The starting design is an 86-residue minibinder set against a thiol-disulfide isomerase, or thioredoxin, from Rhodanobacteraceae. All structures and binding outcomes here are computed predictions, not measurements.

Target sequence: MADTRSDLAKDLLPKPFLDQLGIPGDYRTSFEDEAGNPISYERFQAAMAKRPFDLEKDATGHRVTFKLENDAKIARQAAAKTKPKALAIQDHPFPTFHATTLDGAPVSTAVLRGKPFLASFFFAQCGPCIAETPVLSAFHQAHPDMAVVAFTFDDPATARDFVITRKLNWAVVADQAELADRAGVKVYPTLMLVDEKGVVRKAVHTDDIAPGGKPLDLPSLSAWAMDTH

Starting design: MSRIIGGVRILKETDDKLFAELSSGTQIIIEKDDLEYFKERKNASKAFRISILYQIFKKIELKQGVTFNDKDYSELIKFFKSEAKK

The binder sits mainly over the target's Pro16, Phe17 and Gln20. Ile50, Tyr54 and Phe57 from its second helix gather around Phe17, joined by Tyr73 and Ile77 from its third, while its Asp70 and Ser74 rest on Pro16. Binder Lys46 and Lys81 hydrogen-bond to Gln20, and binder Phe48 reaches target Pro52.

## Mutant 1: Y54R

Binder Tyr54 lies against target Leu13 and Phe17. With arginine in its place, the design ranks worse than the start. No reliable pose emerges, but a charged group is probably a poor substitute for a ring on this hydrophobic patch.

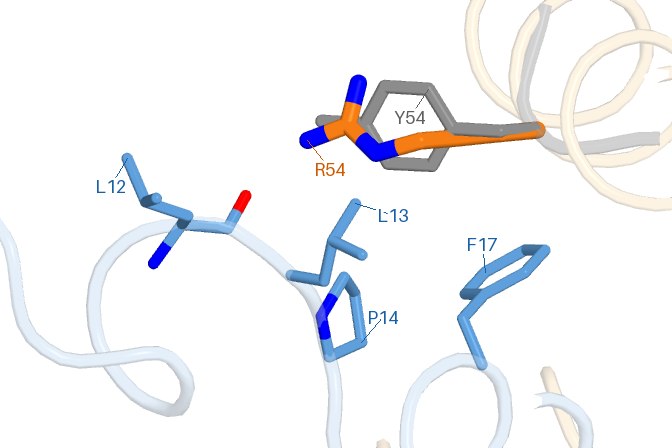
Y54R beside target Leu13, Pro14 and Phe17, with the old side chain gray, the new one orange and target residues blue. Each close-up shows one of several predicted models, with close polar atoms joined by dashes; some don't hold up in repeat predictions, and the text doesn't count them.

## Mutant 2: S45V

Ser45, in a binder loop, only grazes target Gln77. Changing it to valine leaves predicted affinity about level, and the start remains the running best. Valine makes the same marginal contact, so it seems to bury little extra surface.

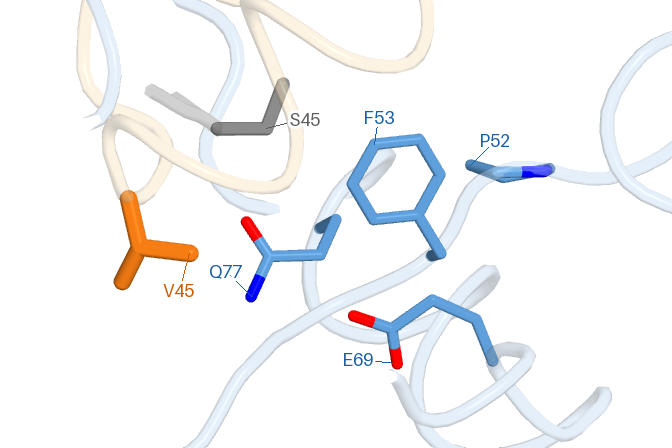
S45V with target Pro52, Phe53, Glu69 and Gln77.

## Mutant 3: D70Y

Tyrosine replaces Asp70, which rests on target Pro16 from the binder's third helix. Predicted affinity falls sharply. The mutant cannot be placed with confidence; the ring may be too bulky for this spot.

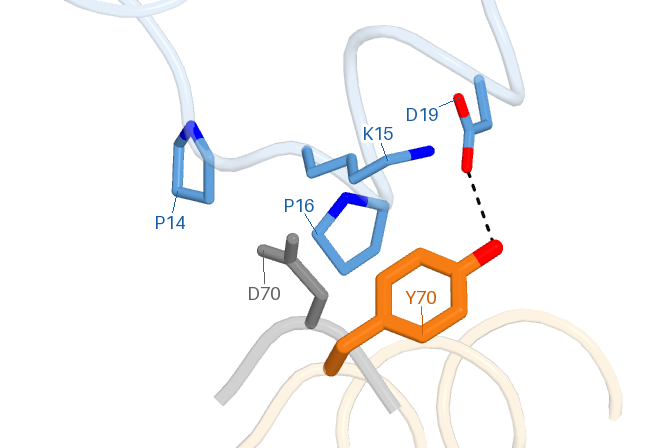
D70Y near target Pro14, Lys15, Pro16 and Asp19.

## Mutant 4: Q55N

Gln55, on the binder's second helix, has no lasting contact with the target. Shortened to asparagine, it gives a mutant that outperforms the start in silico and becomes the running best.

Asn55 lies against target Cys126 and hydrogen-bonds to the backbone of Tyr188. Binder Glu31, Tyr37 and Glu40 also gain contacts with target Lys186, His205 and Pro84, respectively. The shorter side chain probably puts its amide at a suitable distance from the backbone, letting neighboring surfaces settle together.

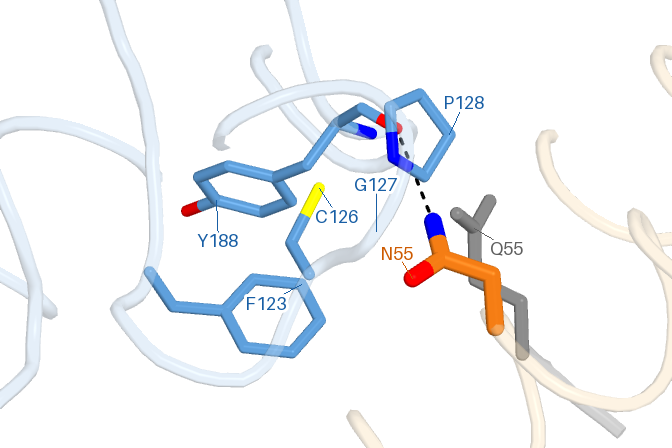
Q55N with target Phe123, Cys126, Pro128 and Tyr188.

## Mutant 5: E40Y

Glu40, in the binder's first helix, touches target Pro84 and hydrogen-bonds to the backbones of Thr82 and Lys85. The tyrosine mutant ranks worse. Tyr40 finds no steady partner and the binder shifts, gaining contacts at target Met48, Ala49 and Phe53 but losing the salt bridge from its Glu31 to target Lys186. Glutamate appears to help hold the binder along this target loop.

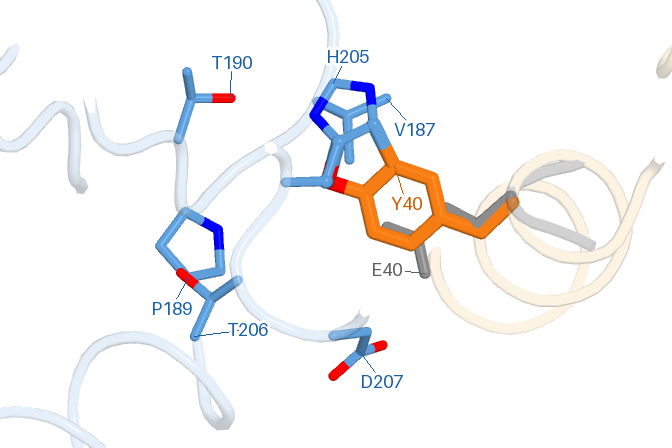
E40Y with target Val187, His205 and Asp207.

## Mutant 6: D34Y

Also in the first helix, binder Asp34 just brushes target Lys186 and Val187. Predicted affinity falls when it becomes tyrosine. The ring does lean on Lys186, but binder Asn55 loses its hydrogen bond to target Tyr188, and contacts with target Pro84 and Lys81 disappear. Accommodating the ring may pull the surrounding interface apart.

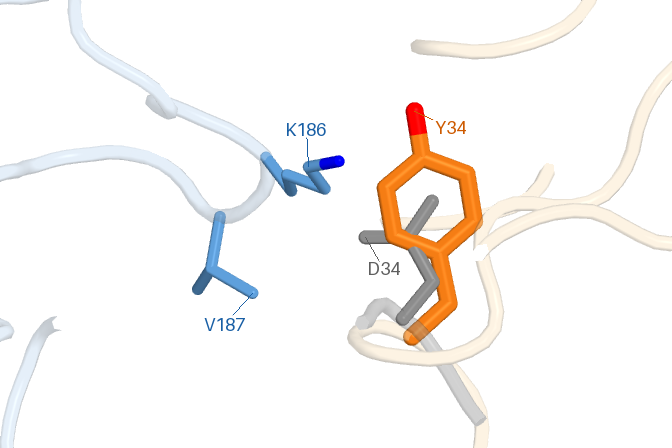
D34Y beside target Lys186 and Val187.

## Mutant 7: D34L

Leucine now takes the place of the same lightly engaged aspartate. This mutant underperforms the running best in silico. Leu34 sits against both Lys186 and Val187 of the target, yet the Asn55 hydrogen bond is again lost, as is binder Lys58's contact with target Gln125. Closer local packing apparently fails to repay those losses.

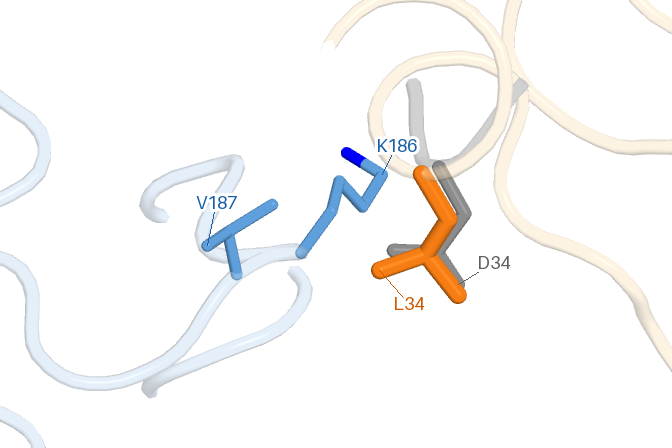
D34L beside target Lys186 and Val187.

## Mutant 8: D34W

Binder Asp34, at the fringe of target Lys186 and Val187, becomes tryptophan. The design ranks far worse and has no dependable pose. All three replacements add bulk and remove a negative charge near a lysine, so either effect could contribute.

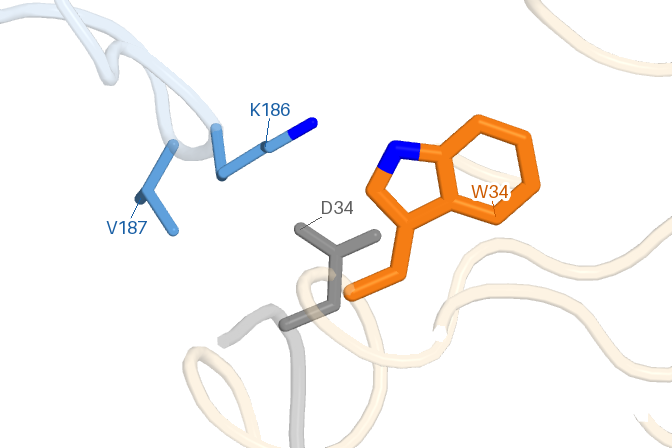
D34W beside target Lys186 and Val187.

## Mutant 9: F57S

Serine replaces binder Phe57, which presses against target Phe17. Predicted affinity drops. Ser57 hardly reaches Phe17, and contacts with target Pro84, Gln125 and Tyr188 are lost elsewhere. The large nonpolar ring likely both covers Phe17 and steadies the second helix.

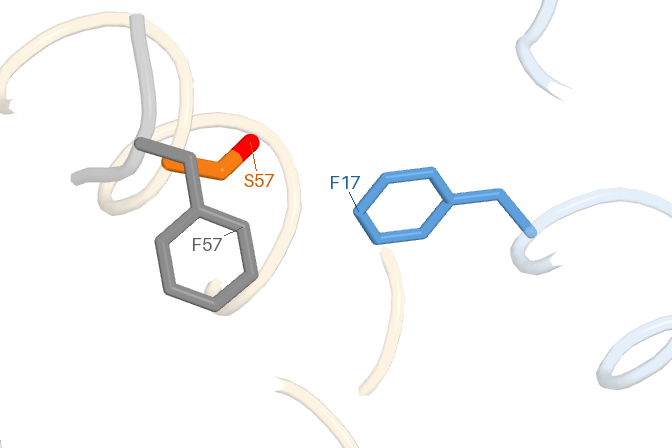
F57S next to target Phe17.

## Mutant 10: E31D+I50L+Y73F

Three conservative changes come together. Binder Glu31 forms a salt bridge with target Lys186, Ile50 touches target Phe17, Gln20 and Leu21, and Tyr73 touches target Pro14, Pro16 and Phe17. The combination ranks worse.

Leu50 and Phe73 keep those partners, whereas Asp31 loses Lys186 and the pose shifts. Aspartate's shorter reach is a plausible cause, though no change is tested alone.

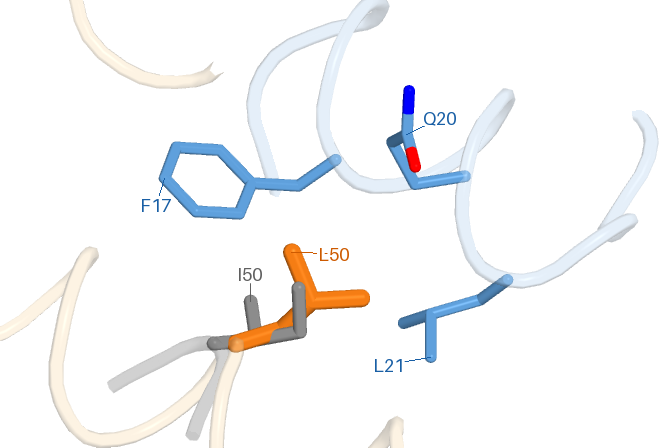
I50L among target Phe17, Gln20 and Leu21.

## Mutant 11: Y54L

In the running best, binder Tyr54 contacts target Pro14 and Phe17. Leucine here underperforms by a wide margin in silico, leaving no trustworthy pose. Since arginine also fares poorly, the site seems to favor tyrosine's broad ring, perhaps with its hydroxyl, over either charge or hydrophobicity alone.

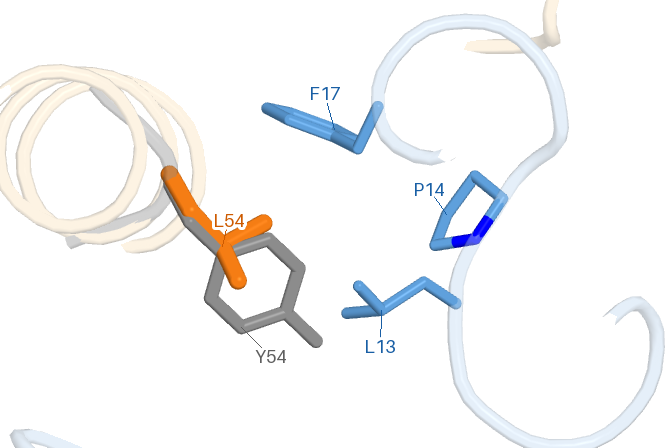
Y54L with target Leu13, Pro14 and Phe17.

## Mutant 12: K63A

Lys63, on the binder's second helix, lies along target Phe153 and forms a salt bridge with Asp181. Trimming it to alanine lowers predicted affinity. Both contacts vanish, the binder moves, and its Glu31 parts from target Lys186. Lysine probably anchors this region through both its hydrocarbon stem and its charged tip.

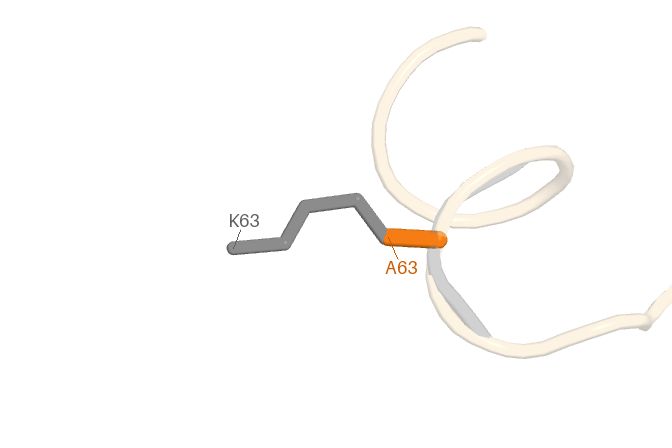
K63A, with no target residue near enough to be drawn.

## Mutant 13: K17E

Lys17, on a binder strand, sits near the like-charged target Lys186. Reversing its charge with glutamate gives a design that ranks worse. Glu17 forms no stable contact, and hydrogen bonds to the target backbone at Ala80 and Tyr188 are lost, along with packing at Pro84. Removing a repulsion might be expected to help, and the local contacts do not explain these losses.

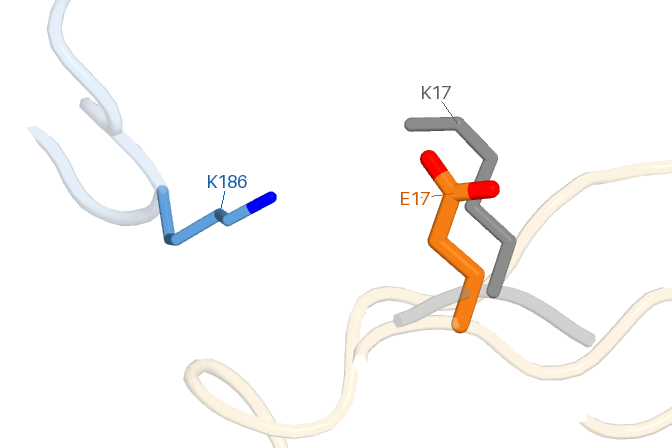
K17E near target Lys186.

## Mutant 14: A44L

Ala44, in a binder loop, has no consistent partner on the target. With leucine there, predicted affinity rises, and A44L joins Q55N in the running best. Leu44 reaches target Gln77. Binder Asn43 moves its hydrogen bond from the backbone of target Ala80 to that of Gln77 and touches Lys81, while binder Ala47 meets target Leu55. The longer side chain likely fills unused space and helps seat the loop.

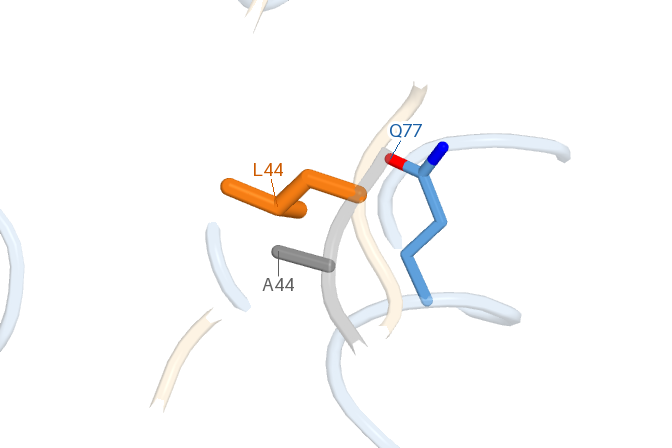
A44L beside target Gln77.

## Mutant 15: Q27E+N43Y+I50L

Gln27, on a binder strand, makes no steady target contact. Binder Asn43 hydrogen-bonds to target Gln77 and touches Ala80 and Lys81, while binder Ile50 rests on target Phe17, Gln20 and Leu21. The triple mutant ranks far better and becomes the running best.

Tyr43 lies across target Gln77, Ala78 and Lys81, and binder Leu44 moves from Gln77 to target Pro52. Binder Arg41 also no longer sits near the like charge of target Lys81. Glu27 remains unengaged and Leu50 keeps the same partners. Tyrosine's packing against the target helix is an appealing explanation, but the gain can be credited only to the three changes together.

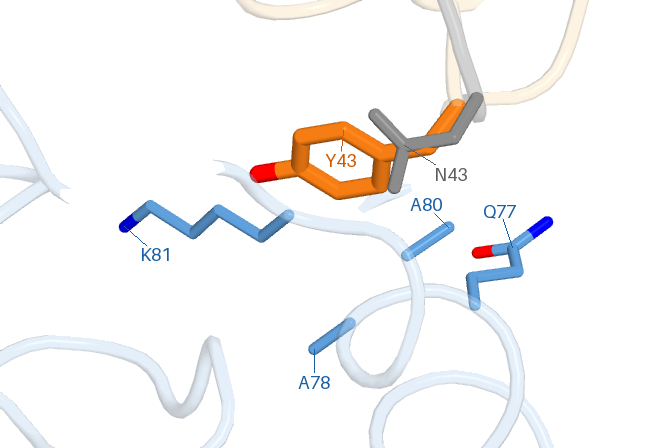
N43Y with target Gln77, Ala78, Ala80 and Lys81.

## What the predictions favor

The overall best design carries Q27E+N43Y+A44L+I50L+Q55N. It ranks far better than the start, and its interface is predicted with confidence.

Final design: MSRIIGGVRILKETDDKLFAELSSGTEIIIEKDDLEYFKERKYLSKAFRLSILYNIFKKIELKQGVTFNDKDYSELIKFFKSEAKK

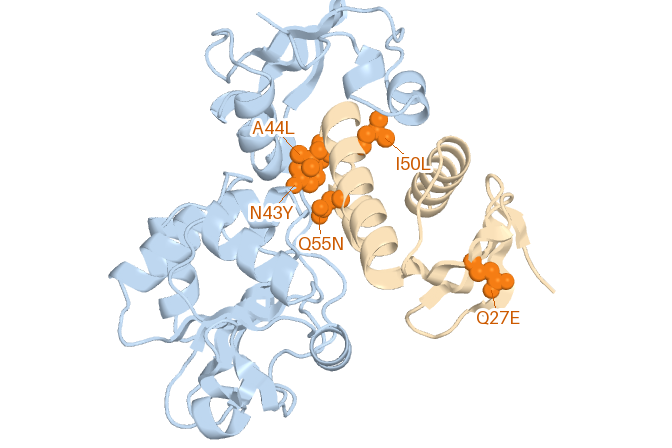
The whole final complex, with the target pale blue, the binder pale orange and side chains that differ from the start as orange spheres.

The predictions favor a hydrophobic cluster around target Phe17, with aromatic rings at binder positions 54 and 57, supported by Leu50, Tyr73 and Ile77. Beyond that patch, they favor polar side chains of suitable reach: asparagine at 55 for the backbone of target Tyr188, lysine at 63 for target Phe153 and Asp181, glutamate at 40 and, less certainly, glutamate at 31 for target Lys186. Added bulk suits the binder loop facing target Gln77 and Pro52, with leucine at 44 and possibly tyrosine at 43.

They disfavor large uncharged replacements for binder Asp34 and Asp70, loss of the rings at 54 and 57, and charge reversal at 17. A new local contact is not enough when the modelled binder gives up hydrogen bonds or salt bridges elsewhere.